# Tuning an antibody Fv against a DUF2508 protein

The target is a DUF2508 domain-containing protein from Bacillota: MPKTAAREQHVNASDLSPEQQKLLRDVLKAREEWRAAHSYFNNASDPALVDHAILLLEAAERKYMFLLKEAKAQGLTVDAF

The starting Fv, each chain numbered sequentially (H: marks heavy-chain residues and L: light-chain residues, while target residues have no prefix): VH: QVQLVQSGAEVKKPGSSVKVSCKASGYSLTLLYTHWVRQAPGQGLEWMGWIDADYDETQYNEKFKGRVTITADKSTSTAYMELSSLRSEDTAVYYCARGLSFLDYWGQGTTVTVSS VL: DIQMTQSPSSLSASVGDRVTITCKASQNINRLFAWYQQKPGKAPKSLISSASTLQSGVPSRFSGSGSGTDFTLTISSLQPEDFATYFCQQYGKNLWTFGQGTKVEIK

This is the structural model for those sequences.
Amino acid sequence: MPKTAAREQHVNASDLSPEQQKLLRDVLKAREEWRAAHSYFNNASDPALVDHAILLLEAAERKYMFLLKEAKAQGLTVDAF
Amino acid sequence: QVQLVQSGAEVKKPGSSVKVSCKASGYSLTLLYTHWVRQAPGQGLEWMGWIDADYDETQYNEKFKGRVTITADKSTSTAYMELSSLRSEDTAVYYCARGLSFLDYWGQGTTVTVSS
Amino acid sequence: DIQMTQSPSSLSASVGDRVTITCKASQNINRLFAWYQQKPGKAPKSLISSASTLQSGVPSRFSGSGSGTDFTLTISSLQPEDFATYFCQQYGKNLWTFGQGTKVEIK
């Protein structure tokens, strides 16, 4: 292979360890779970459902922020999005 | 390290528009909302809106009804807030900040002065 | 819209005093609530999220409590660097709203 293209910024997810790939997938899944919880909360009109939606939103946000911190501590970037 | 750097101070006439920039570094702009919050002299904080740069989705404070536009340019990692039809009561410091819900990192603020 | 009402609007206290600031939400926001500190000429700094979770680097003399509609920020032993304005914020509804602020002055 020619050496002239050795400056590689990012390649596909297969260059990460299996553990890093799982962490990245978990981060992305948690973000989507938070988005779903946020949408559910914003569209809930029944008072009993609003209380439930608040708890789900808090849990989803805590999970996402935890996983994001974990990924940053391991030097992972999610710039691939 | 996470950093939000805003454009410099602006002096504007009533009826004009201002566009403030907010350059993010140390994280991907698509991971968290970018919020805009303003503070009039001697006053409290007022939320203006947010953008989810991943989905290009926005939410605005109805108080500004059609006068505020929030955008993002992912290629330059920069969010923007444009406020049109400026009035003297729009004189304030304008902050960008990141977060899903609470705002963990803030830009340094941009002073916008609206005077005739 | 959820209105956030802080009490008091200002206070003066001595170094070493226990300071309590309250914030009331006009409707139930569970624990989706934060406190911020702002020093003159500076951007706000996050102190507490989720009503009681202390942010990294914030001294342990700061604590928060509450759920539902009534929330409290406590500074157990006021220090000279705690001179600032404190804002509460709700993030339990679409429209993020802040309290009007509490100015803490050191005598």

All structures and binding outcomes here are computed rather than measured.

## Trial 1

Is the L:L32V variant predicted to be a poorer binder than the starting design?

Result: Yes, a poorer one. In CDR-L1, L:Leu32 rests against Ile54 and Glu58. The shorter, branched valine may fit that surface less well, but the variant has no reliable pose to confirm it. The starting sequence remains the working design.

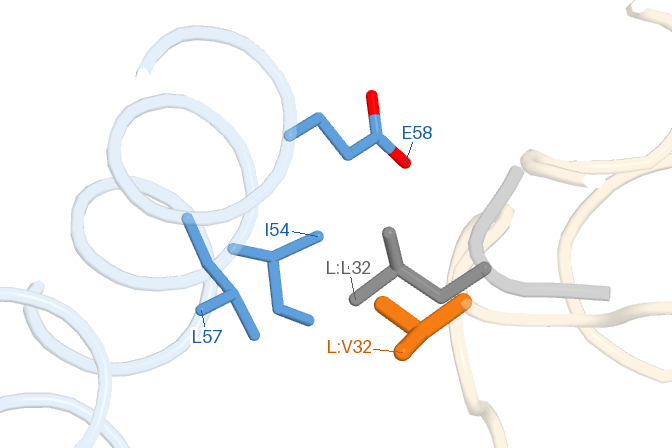
L:L32V near Ile54, Leu57 and Glu58, with the old side chain gray, the new one orange and target residues blue. Only one of the repeated predictions is pictured each time, with dashes for its possible hydrogen bonds; the text counts only contacts that most of the models share.

## Trial 2

Weaker or stronger in the prediction: the binder with H:S101W?

Result: Weaker, so the serine stays. In CDR-H3, H:Ser101 hydrogen-bonds to Glu61 through both backbone and side chain. Tryptophan removes the hydroxyl and may crowd the site, though its placement is uncertain.

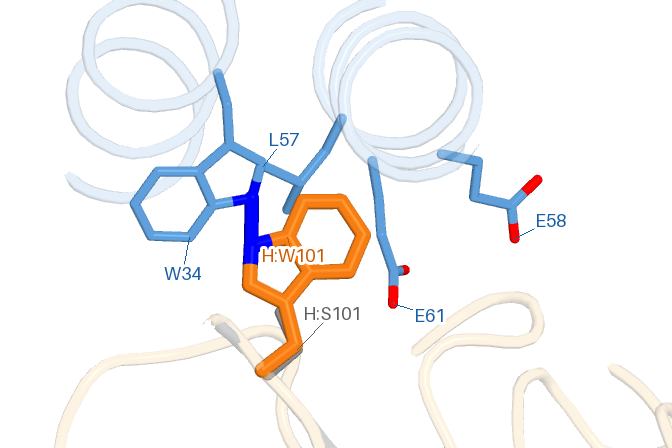
H:S101W near Trp34, Leu57, Glu58 and Glu61.

## Trial 3

H:Y33Q with L:R31D: good idea or bad idea for predicted binding?

Result: Bad idea; modelled binding drops, and neither change is kept. H:Tyr33 lies against Trp34, and L:Arg31 forms a salt bridge with Glu58. Glutamine offers less nonpolar surface, while aspartate could repel Glu58. No dependable pose emerges, and either change could be responsible.

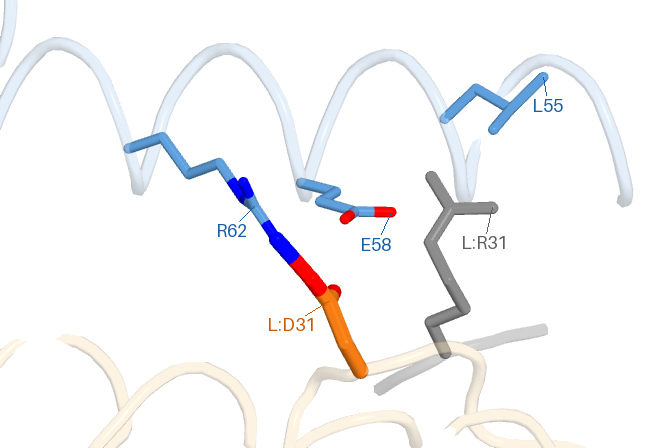
L:R31D near Leu55, Glu58 and Arg62.

## Trial 4

What do H:Y55N and H:L100Y together mean for target engagement?

Result: Probably weaker engagement, so both are discarded. H:Tyr55 hydrogen-bonds to Glu32 and leans on Arg35, while H:Leu100 nestles among Trp34, Glu61 and Tyr64. Asparagine may fall short, or tyrosine may be too bulky; the new geometry is unresolved and the two effects cannot be separated.

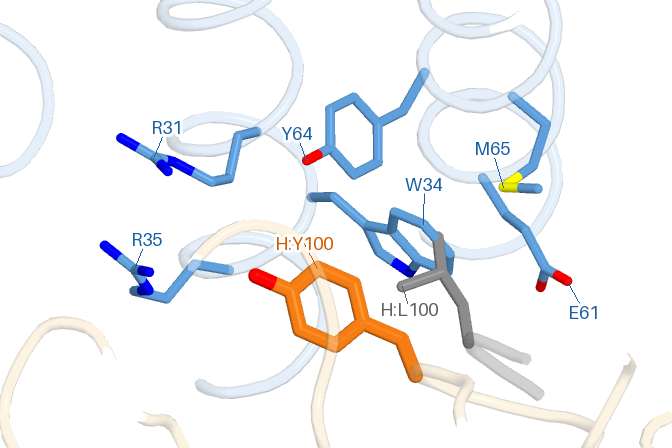
H:L100Y near Trp34, Glu61, Tyr64 and Met65.

## Trial 5

Is the H:L32I variant expected to bind more poorly than the working design?

Result: Yes, so the leucine stays. In CDR-H1, H:Leu32 sits against Met65. Isoleucine is similarly hydrophobic but branches closer to the backbone, so shape may matter here, although no trustworthy pose shows how.

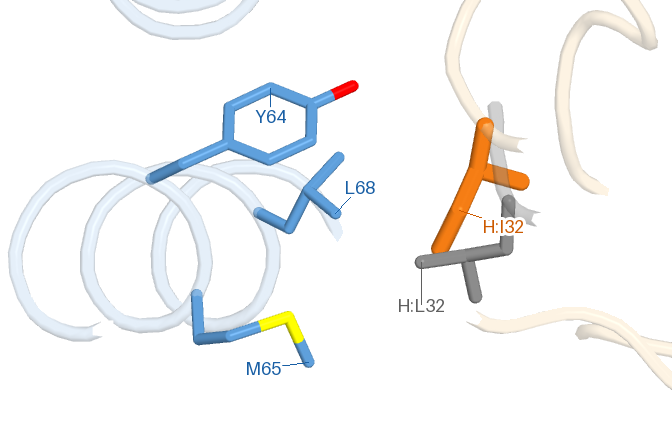
H:L32I near Tyr64, Met65 and Leu68.

## Trial 6

Weaker or stronger, as modelled: the binder with H:S28G?

Result: Neither, and the change is not adopted. H:Ser28 only grazes Val78 and Asp79, so removing its side chain plausibly costs little. The variant's pose is uncertain.

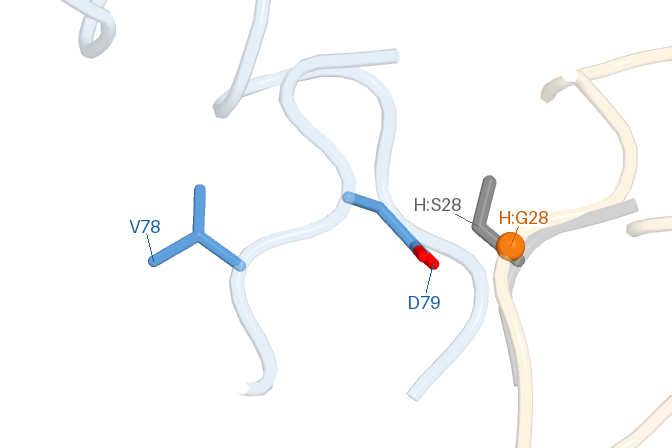
H:S28G near Val78 and Asp79.

## Trial 7

Is H:L31I a good or a bad idea for binding?

Result: A bad idea; predicted binding drops, and the leucine stays. H:Leu31 contacts Val78 and makes a backbone hydrogen bond to Tyr64. Branching next to the backbone might disturb either contact, but the variant cannot be placed with confidence.

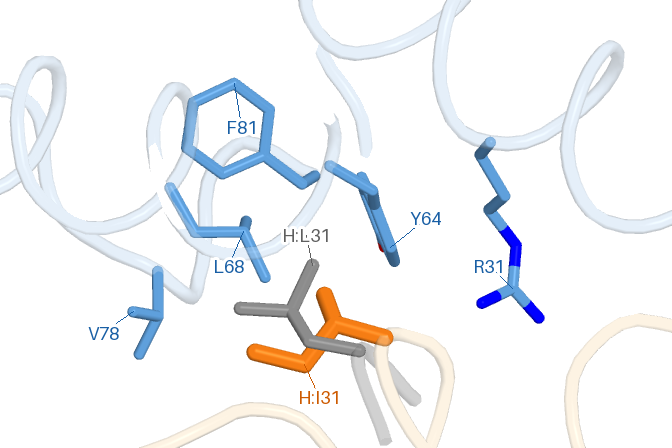
H:L31I near Tyr64, Leu68, Val78 and Phe81.

## Trial 8

What does H:Y33L predict for target engagement?

Result: Probably stronger engagement, and this becomes the working design. Leucine keeps the contact that H:Tyr33 makes with Trp34, suggesting that a compact hydrophobic side chain suits the indole ring. Elsewhere, H:Asp54 settles against Arg31, while H:Ser101 loses its backbone hydrogen bond to Glu61. These contacts alone do not clearly explain the gain.

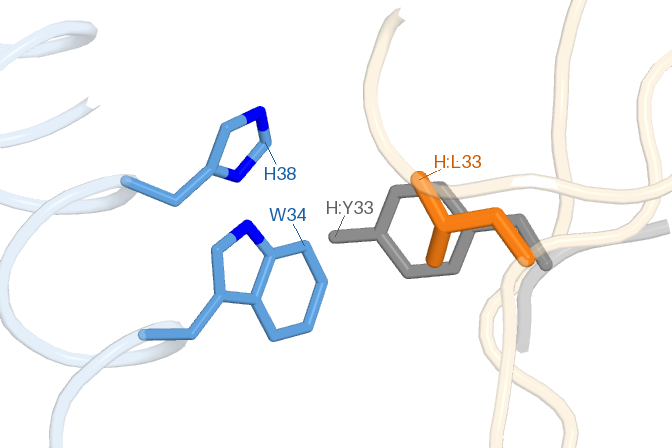
H:Y33L near Trp34 and His38.

## Trial 9

With H:Leu33 in place, is the H:S28G variant predicted to be a poorer binder?

Result: No, an equivalent one, and the working design stands. Serine and glycine both merely brush Asp79, consistent with a peripheral position. A new backbone hydrogen bond from H:Gly26 to Lys72 brings no evident benefit.

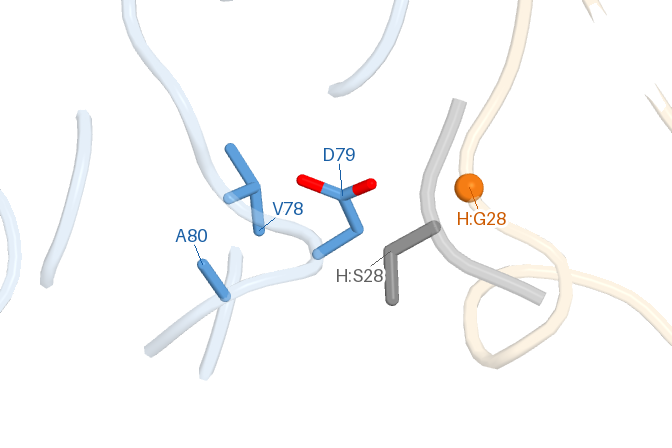
H:S28G near Val78, Asp79 and Ala80.

## Trial 10

Weaker or stronger in the model: the binder with H:D52E?

Result: Neither, so the aspartate stays. In CDR-H2, H:Asp52 forms salt bridges with Arg31 and Arg35; the longer glutamate keeps only the one to Arg35. Hydrogen bonds gained elsewhere, to Glu58, Glu61 and Arg62, may offset the loss.

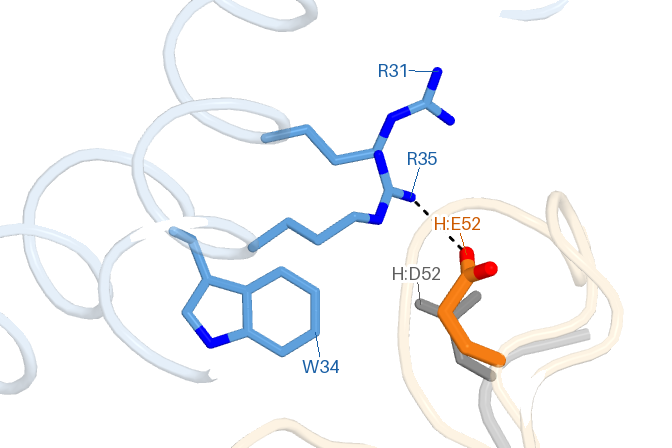
H:D52E near Arg31, Trp34 and Arg35.

## Trial 11

L:G92V: good idea or bad idea for binding?

Result: Neither, really. Predicted binding holds steady, and the change is set aside. In CDR-L3, L:Gly92 hardly reaches Phe41 and Ile54. Valine makes real contact with Phe41, but that small addition of nonpolar surface seems insufficient to matter.

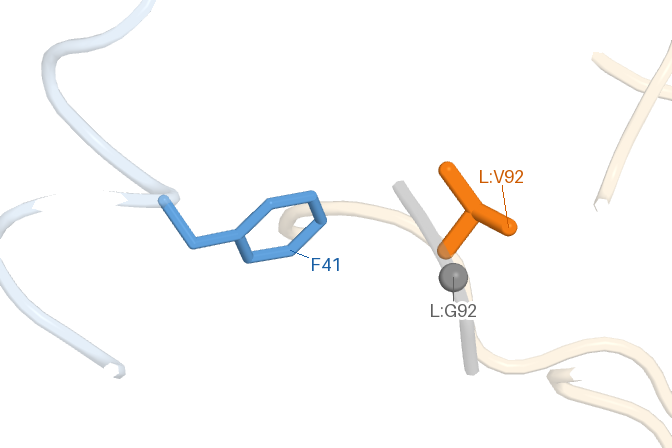
L:G92V beside Phe41.

## Trial 12

What is the predicted consequence of L:S50P for target engagement?

Result: Probably no change, so the serine stays. In CDR-L2, L:Ser50 hydrogen-bonds to Arg62, whereas proline only skims Glu58 and Arg62. That bond appears dispensable, perhaps because water can replace it.

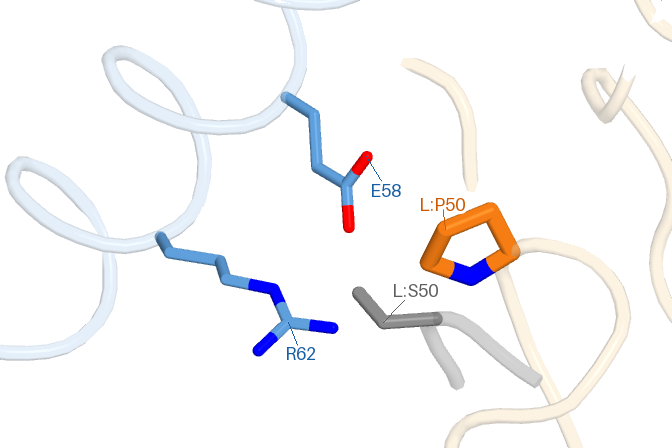
L:S50P near Glu58 and Arg62.

## Trial 13

Is the L:L32G variant modelled as a poorer binder than the working design?

Result: No, an equivalent one, and it is not kept. Glycine gives up the leucine's packing against Ile54 and Glu58 but gains a backbone hydrogen bond to Glu58, which may compensate. Valine's earlier setback is therefore hard to blame on size alone, though that trial used a different parent design.

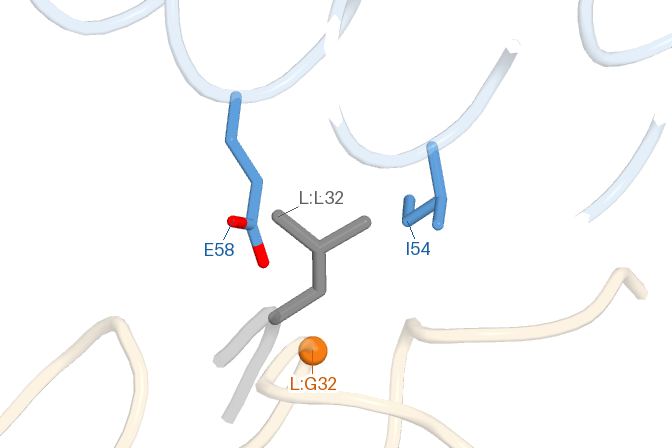
L:L32G near Ile54 and Glu58.

## Trial 14

Weaker or stronger: H:S101W, now alongside H:Leu33?

Result: Much weaker in the prediction, so the change is rejected. The serine's hydrogen bond to Glu61 is given up, and again no credible pose emerges. Two losses suggest that this spot has little room for a large ring.

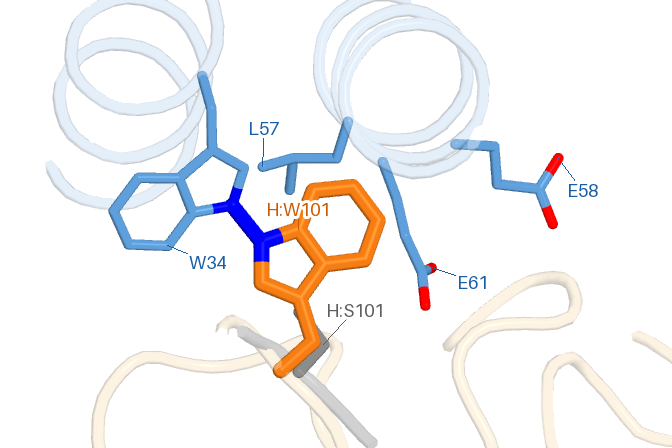
H:S101W near Trp34, Leu57, Glu58 and Glu61.

## Trial 15

Is H:S28F a good or a bad idea for binding?

Result: Neither; computed binding holds steady, and the serine stays. Where serine just brushes Asp79, phenylalanine lies against Gln9, Thr77 and Asp79. These polar partners probably offer an aromatic ring little reward, and H:Trp50 also loses contact with His38.

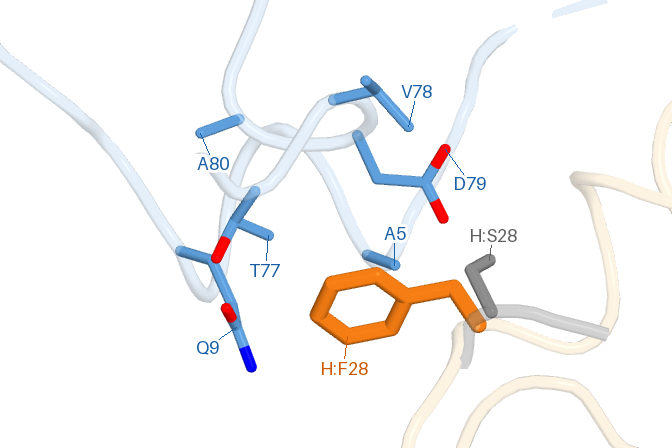
H:S28F near Gln9, Thr77, Val78 and Asp79.

## Trial 16

What should L:G92F do to target engagement?

Result: Probably much stronger engagement, making this the new working design. Where glycine scarcely meets the target, phenylalanine presses against both Phe41 and Val50. Valine reached only Phe41, so the ring's greater reach over this hydrophobic patch likely matters. L:Leu32 also gains contact with Phe41, and L:Ser50 switches its hydrogen bond from Arg62 to Glu58.

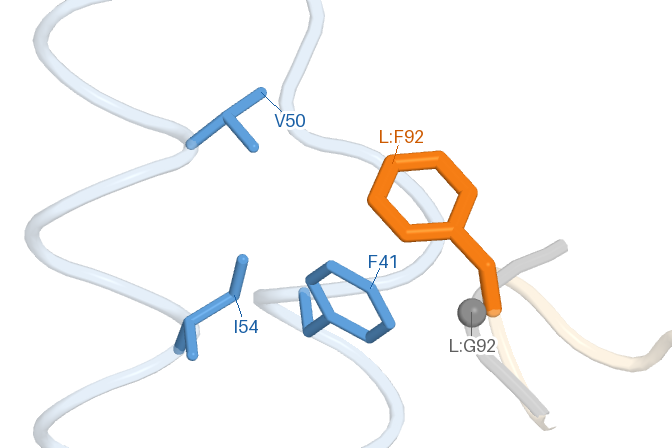
L:G92F near Phe41, Val50 and Ile54, with the old binder laid onto the new pose.

## Trial 17

Is the variant with L:N30Y and L:Y91A predicted to be a poorer binder than the working design?

Result: No, a better one, and both changes are carried forward. L:Asn30 hydrogen-bonds to Asp51 and touches Ile54; tyrosine keeps both interactions and adds packing against Val50 and Asp51. L:Tyr91 has no consistent target contact, and alanine only grazes Phe41. L:Phe92 now reaches Ile54 too. Fuller coverage of the hydrophobic patch may explain the gain, but neither change is tested alone.

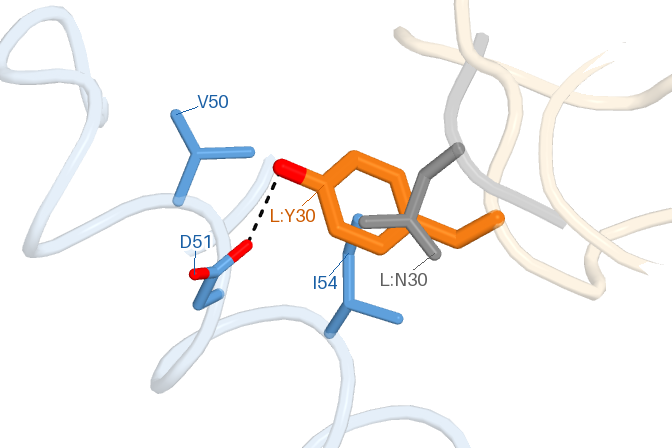
L:N30Y near Val50, Asp51 and Ile54.

## Trial 18

Weaker or stronger, as computed: the binder with H:T30D and H:D104V?

Result: Weaker, so neither is kept. H:Thr30 makes a backbone hydrogen bond to Arg31; aspartate loses it and puts a negative charge near Asp79. Heavy-chain position 104 makes only glancing contact with Met65 either way. The pose shifts: H:Asp52 gains a salt bridge to Arg31, but H:Asp54 loses one to Arg35 and L:Tyr30 leaves Val50. Repulsion is a plausible cause, though the paired changes leave it unproven.

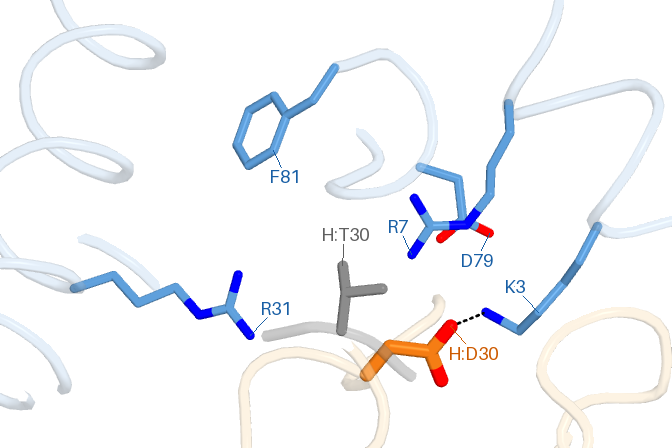
H:T30D near Arg31, Asp79 and Phe81.

## What does this target want from a binder?

The best design comes from trial 17 and carries H:Y33L, L:N30Y, L:Y91A and L:G92F. It has a confidently modelled interface and is predicted to bind far better than the start.

Its sequence is: VH: QVQLVQSGAEVKKPGSSVKVSCKASGYSLTLLLTHWVRQAPGQGLEWMGWIDADYDETQYNEKFKGRVTITADKSTSTAYMELSSLRSEDTAVYYCARGLSFLDYWGQGTTVTVSS VL: DIQMTQSPSSLSASVGDRVTITCKASQNIYRLFAWYQQKPGKAPKSLISSASTLQSGVPSRFSGSGSGTDFTLTISSLQPEDFATYFCQQAFKNLWTFGQGTKVEIK

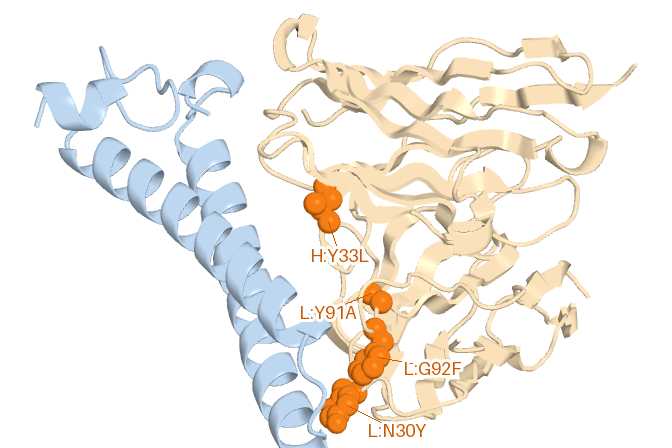
The final complex, with the target pale blue, the binder pale orange and side chains that differ from the start as orange spheres.

The predictions favor aromatic coverage of the helical patch formed by Phe41, Val50 and Ile54. L:Phe92 brings the largest gain, and L:Tyr30 adds packing while hydrogen-bonding to Asp51. Nearby, polar L:Asn94 hydrogen-bonds to His38 and Asn42.

On the heavy chain, they favor leucines: H:Leu31 against Leu68 and Phe81, H:Leu32 against Met65 and Leu68, and H:Leu33 and H:Leu100 against Trp34. Acidic H:Asp52 and H:Asp54 pair with Arg35, the latter also with Arg31. H:Tyr55 hydrogen-bonds to Glu32, and small, polar H:Ser101 to Glu61.

The predictions discourage tryptophan at H:Ser101, isoleucine at H:Leu31 or H:Leu32, and valine at L:Leu32. Paired changes also suggest, less firmly, avoiding acids near Glu58 or Asp79. The changes tried at H:Ser28 and L:Ser50 make little predicted difference.